# Reading an antibody interface with acetolactate synthase

The target is acetolactate synthase from Rhodosalinus halophilus.

Target sequence: MPLVVANIPALRAPVLHALRGAALGLVAGLPLGASEPAAPSGQPLEFVEVIAEELPEGPLLRYRYVAPEAGTLTFEAREADFAHLCQAHALPHARAAGQEPARIVVSLAEAPVAFAVYDPDVAQFFEAYRIEDGRCIWEPF

Starting antibody Fv, numbered sequentially along each chain: VH: EVQLQQSGAELVRAGSSVKMSCKASGYTSTSSVNNWVKQRPGQGLEWIGYIIIKDGDTKYNEKFKGKTTLTVDKSSSTAYMQLRSLTSEDSAVYFCARRPYDKYGKYLLYWGQGTTLTVSS VL: DIQMTQTTSSLSASLGDRVTISCRASQDIEFFLNWYQQKPDGTVKLLIYYASSLQSGVPSRFSGSGSGTDYSLTISNLEQEDIATYFCQQDYLSPLTFGGGTKLEIK

Modelled complex:
């Protein structure tokens, strides 16, 4: 199959490219604090990449994780994990890179999936957070 | 199966207020997000806002902030929408709709049957 | 706010036809695009979420496609029960916004 490049010309309207150019997240030597962030549920997690977008209201950062067991959790447990990932991992990680996002989107995929690619066999879950005074404020819509 | 039951049709005078309800049957999640959507005849759908059943937190479309108040009765798990200072522009069908909690995106999976509001002069 | 445009407000087709309904966003919405069916009696149901994911219980003759700003709903082998108005809706950014709808009629 051809390697589809996410830099399609028709998608050039105000979408800014990821720090890593939409390639699979290869983050050499970046985890300060050593271990991957833990979620309150105890589910296995792997941080994959961050995709940055510039929006009229400010930067949006998409923090992408692989979480093979996400679909087995209750809504409440998954919601708590999302909030924790935003507050305890994504926002500190962004600030350590010198970024001040207006919003963070956290995504959990049950298997690796490239950004902007739909795979009907892979469940994905998304939650968005507005950043206000250093706090992740859940935006269910 | 989750069902959203909305209160019956309303005929009210201009300048008054109305309060309509939306109750889920077979649905117990306290983290449910109840959305409201307006549809005028021959017009598209407009999102009004949401209320979180668990804690009563709300978000409004700016267009509707001065018009609407969303509340919840936690003991009956019923969401309410009050419209005030009614005009003919408020005559519409109003839907409640709720988001799933284990699917992609933030789409509206469960829809009530709609409440028809007619505002008379 | 993100504007959602369905330029075709009504569409007539014959039973068995393949029809395509278009939806355009005023900015890139990254597949955060849903399709709803509203029957003549006013009832609304979800057909497609995340641009192309088919909701459980929806016939396989419905499909969604698109990316970026341009999305489509396709109905293959049109049936009588498909008489309805179809709305697209983005859930990329608040406020949620809907297209104006495309009313589908059978000749």

Every structure and binding outcome here comes from computed models of the complex, not from measurement.

## 1. Heavy-chain Y50R + light-chain S53E

The starting antibody, our first reference, has no reliable placement on the target, so these two residues have no known partners. Giving them charges is predicted to be damaging. The new design cannot be placed reliably either, leaving the cause unknown.

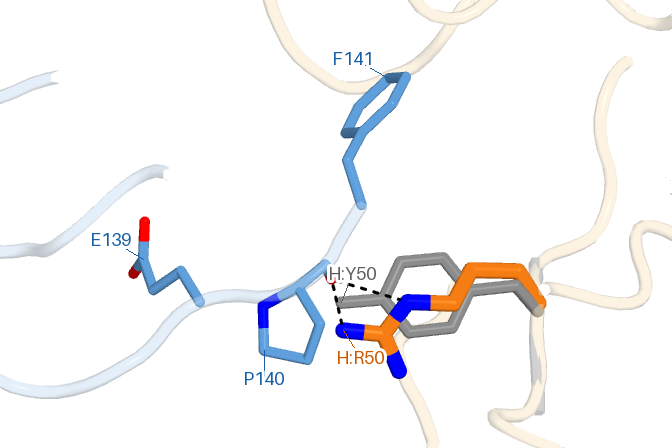
Heavy-chain Y50R near target E139, P140 and F141, with the old binder overlaid on the new pose (old side chain gray, new orange, target blue). In every panel, a dashed line is a polar contact in that particular model; only those that persist from model to model count as bonds in the text.

## 2. Heavy-chain Y107I + light-chain L93Y

CDR-H3 loses an aromatic ring and CDR-L3 gains one, at positions with no assigned contacts. Predicted affinity decreases. The docking stays uncertain and offers no explanation.

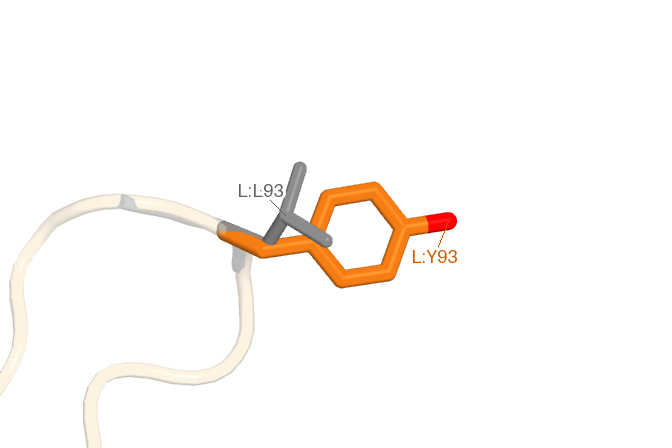
Light-chain L93Y, with the old binder overlaid on the new pose and no target residue close enough to draw.

## 3. Heavy-chain I52M + D102M

Flexible methionines replace a branched residue in CDR-H2 and an acid in CDR-H3, whose partners are unknown. This design is inferior by the score, and no dependable interface emerges.

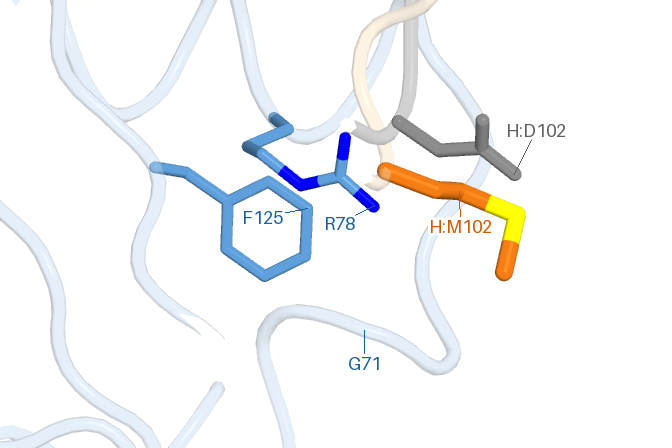
Heavy-chain D102M with target G71, R78 and F125.

## 4. Heavy-chain S29D + V33M

These swaps add negative charge and length to CDR-H1, where no contacts are established. Predicted binding is reduced. Without a trustworthy complex, we cannot say why.

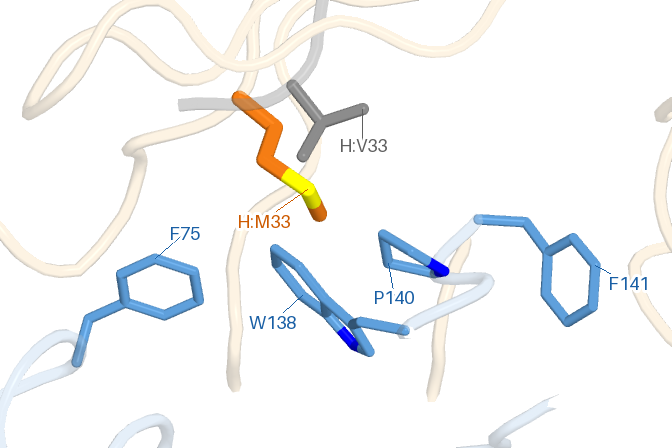
Heavy-chain V33M with target F75, W138, P140 and F141.

## 5. Heavy-chain Y104I + light-chain S94M

Two hydroxyl-bearing residues in the third loops, neither with a known partner, become nonpolar. The pair is predicted to be damaging, and the binding geometry remains unresolved.

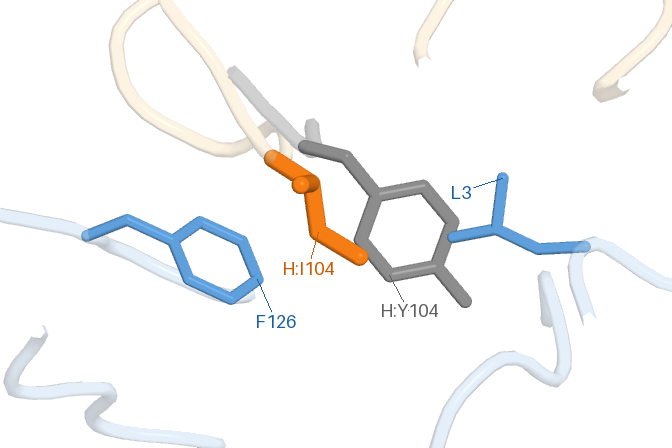
Heavy-chain Y104I near target L3 and F126, with the old binder overlaid on the new pose.

## 6. Light-chain F31Y + Y92A

CDR-L1 gains a hydroxyl and CDR-L3 loses a ring, again with no prior contacts to consult. Predicted affinity decreases. The model is too uncertain to interpret, and the starting antibody remains the reference.

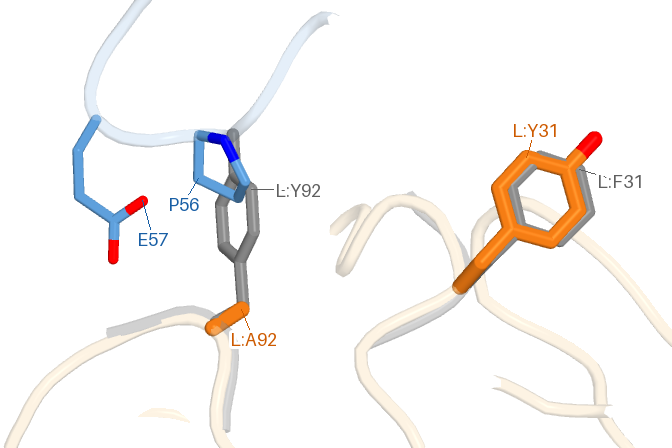
Light-chain F31Y + Y92A near target P56 and E57, with the old binder overlaid on the new pose.

## 7. Light-chain E30Y

A CDR-L1 glutamate with no assigned partner becomes tyrosine. Predicted binding is greatly improved, and the antibody now has a well-defined placement.

Light-chain Y30 rests against target F115. An aromatic ring probably suits this nonpolar neighbour better than a carboxylate, which is costly to remove from water. The swap is carried forward in the new reference.

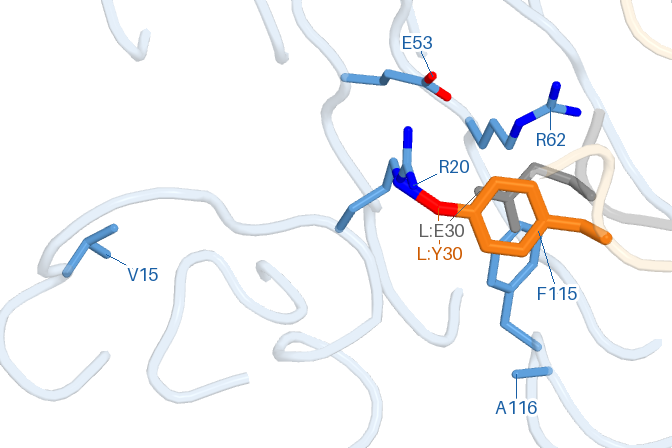
Light-chain E30Y with target V15, R20, E53, R62, F115 and A116.

## 8. Light-chain D91L

Leucine replaces a CDR-L3 aspartate that makes no consistent target contact. The design is inferior by the score.

The leucine only grazes target F141, while three heavy-chain contacts disappear: the K54 salt bridge to target E79, the K59 hydrogen bond to the target F141 backbone, and K106 packing against target P140. The aspartate may support the interface indirectly by organizing the loops.

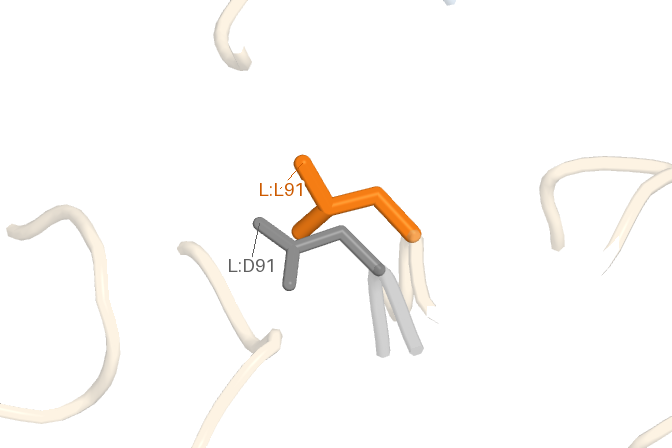
Light-chain D91L, with no target residue close enough to draw.

## 9. Heavy-chain Y50I + Y101T

In the reference, heavy-chain Y50 in CDR-H2 lies against target P140 and F141, and heavy-chain Y101 in CDR-H3 meets target F75. With both rings replaced, predicted affinity decreases sharply.

The complex loses its defined arrangement. Lost aromatic packing is a plausible cause, but the two swaps cannot be separated.

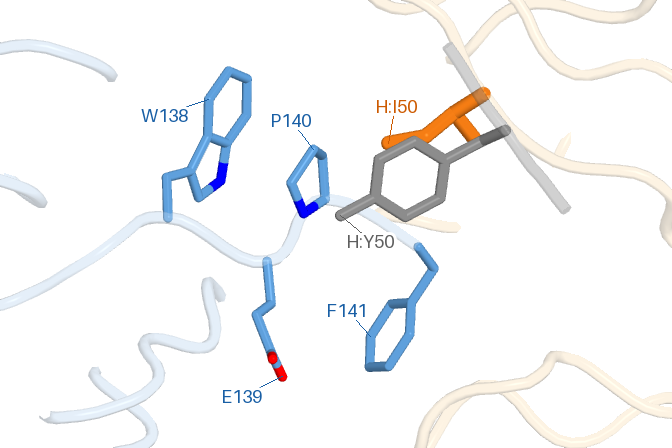
Heavy-chain Y50I with target W138, E139, P140 and F141.

## 10. Heavy-chain Y50N + light-chain F31Y

The heavy-chain ring touching target P140 and F141 becomes a small amide, while light-chain F31, against target A116, gains a hydroxyl. Together they are predicted to be severely damaging.

No reliable docking survives. The result again suggests that heavy-chain Y50 supplies useful surface, although light-chain F31Y also appears in design 6 and may share the blame.

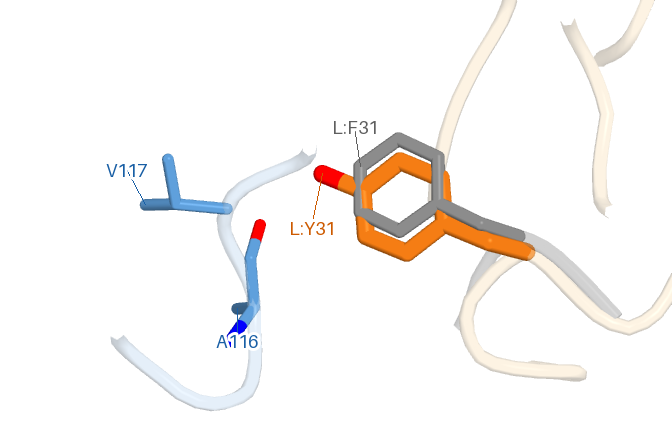
Light-chain F31Y near target A116 and V117, with the variant overlaid on the earlier pose.

## 11. Light-chain Y92I

This CDR-L3 tyrosine both touches and hydrogen-bonds to target E53 and R62. With isoleucine in its place, predicted binding is greatly reduced.

The single swap leaves the placement uncertain. A branched hydrocarbon probably makes a poor neighbour for two charged strand residues that previously met a polar tip.

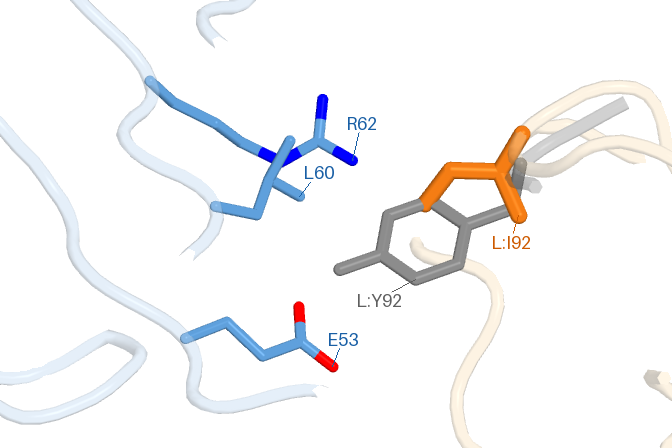
Light-chain Y92I near target E53, L60 and R62, with the variant overlaid on the earlier pose.

## 12. Heavy-chain R99K

This CDR-H3 arginine forms a salt bridge with target E127, hydrogen-bonds to the target P140 backbone and leans on target F141. Lysine keeps the charge. Predicted affinity nevertheless decreases.

Of those three contacts, only the packing remains. Also lost are the links from heavy-chain K54 and K106 to target E79 and P140, and from light-chain Y92 to target R62. Arginine's broad guanidinium group can probably bridge partners that lysine's single amine cannot.

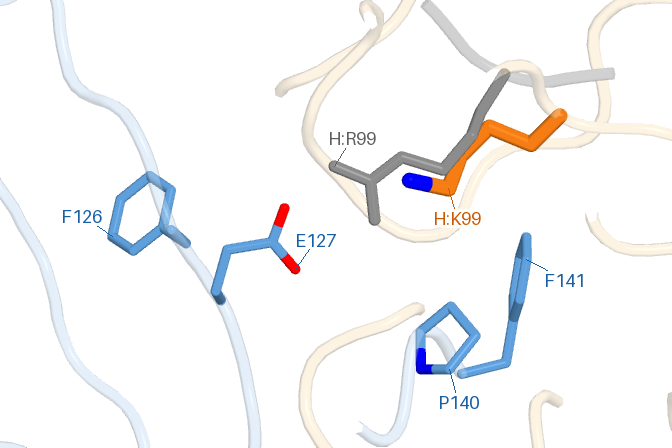
Heavy-chain R99K with target F126, E127, P140 and F141.

## 13. Heavy-chain I52L + light-chain Y50R

Heavy-chain I52 sits against target W138 and P140, and light-chain Y50 in CDR-L2 meets target Y118. One swap moves a branch, and the other trades a ring for a charge. The design is far inferior by the score.

Its contacts cannot be assigned reliably. Either swap could spoil a close fit against the target's rings.

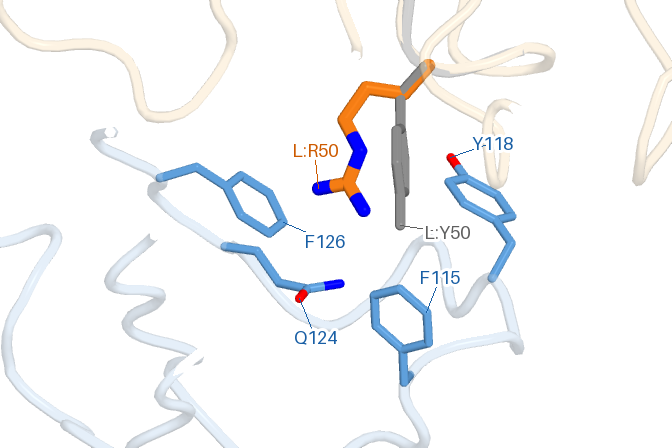
Light-chain Y50R near target F115, Y118, Q124 and F126, with the variant overlaid on the earlier pose.

## 14. Heavy-chain Y104G + light-chain Y92Q

Heavy-chain Y104 in CDR-H3 contacts target F125 and F126, while light-chain Y92 engages target E53 and R62. Replacing both is predicted to be strongly advantageous, and the pair enters the reference.

The glycine only brushes target F126 and E127, and the glutamine keeps a hydrogen bond to target R62. Light-chain Y30 gains a hydrogen bond to target E53 and light-chain F31 reaches target F126, although heavy-chain K54 loses its salt bridge to target E79.

Removing bulk may let the light chain settle closer, with glutamine preserving the polarity that isoleucine lacks. Neither swap can be credited alone.

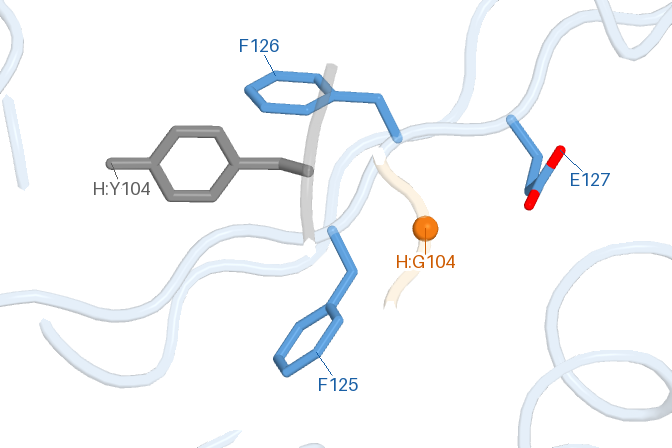
Heavy-chain Y104G near target F125, F126 and E127, with the old binder overlaid on the new pose.

## 15. Light-chain S94G

Glycine replaces a CDR-L3 serine that hydrogen-bonds to the target F141 backbone. Predicted binding is essentially unchanged, and the reference keeps serine.

Glycine makes no lasting contact. The hydrogen bond from light-chain Q92 to target R62 also goes, while one from heavy-chain S29 to target E76 appears. These changes may offset each other, or each bond may contribute little.

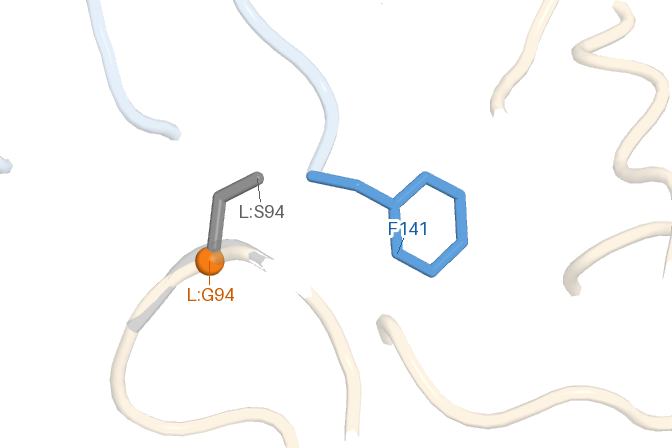
Light-chain S94G with target F141.

## 16. Heavy-chain S31T + Y101V

Heavy-chain S31 in CDR-H1 hydrogen-bonds to target E79, and heavy-chain Y101 now only skims target F75. With threonine and valine in their places, predicted affinity increases, and both swaps are kept.

The threonine trades that hydrogen bond for packing against target F75 and E76, and the valine also fits against target F75. Light-chain Y30 adds packing with target E53. Compact, branched side chains seem to suit this helical surface, though their separate effects are unknown. The similarly shaped heavy-chain T101 in design 9 is more polar and comes with the loss of heavy-chain Y50.

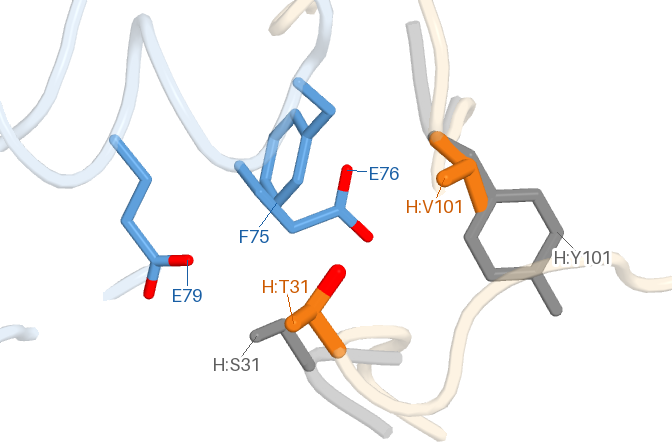
Heavy-chain S31T + Y101V with target F75, E76 and E79.

## The resulting antibody and what the target wants

Design 16 is the best overall, far superior to the start by the score. It carries heavy-chain S31T + Y101V + Y104G and light-chain E30Y + Y92Q.

Final sequences: VH: EVQLQQSGAELVRAGSSVKMSCKASGYTSTTSVNNWVKQRPGQGLEWIGYIIIKDGDTKYNEKFKGKTTLTVDKSSSTAYMQLRSLTSEDSAVYFCARRPVDKGGKYLLYWGQGTTLTVSS VL: DIQMTQTTSSLSASLGDRVTISCRASQDIYFFLNWYQQKPDGTVKLLIYYASSLQSGVPSRFSGSGSGTDYSLTISNLEQEDIATYFCQQDQLSPLTFGGGTKLEIK

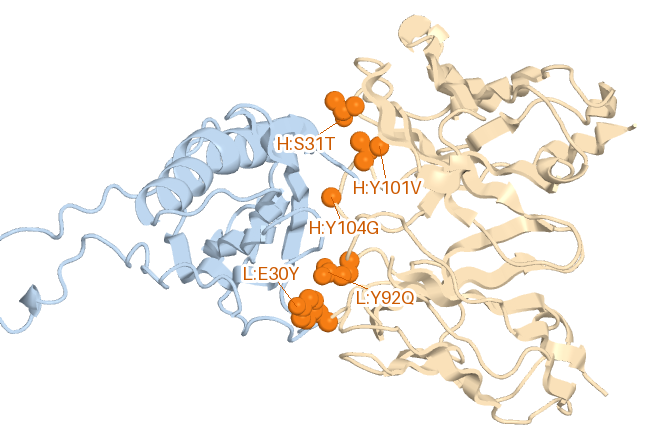
The whole final complex, with the target pale blue, the binder pale orange and side chains that differ from the start as orange spheres.

The predictions favor enclosing the target's terminal W138, P140 and F141 with aromatic and aliphatic side chains: heavy-chain V33, Y50, I52 and L108, plus light-chain L96. Heavy-chain R99 and K59 add salt bridges to target E127 and E139, respectively, with arginine preferred at position 99.

They also favor aromatics at light-chain 30, 31, 32 and 50 against target F115 through Y118 and F126. Light-chain Y30 provides the clearest isolated gain. A polar-tipped residue suits light-chain 92 beside target R62. On the evidence of paired swaps, glycine suits heavy-chain 104, and small branched residues suit heavy-chain 31 and 101 against target F75.

The predictions disfavor glutamate at light-chain 30, leucine at light-chain 91, isoleucine at light-chain 92 and lysine at heavy-chain 99. Replacing Y50 in either chain also looks risky, although those swaps are only seen in combination with others.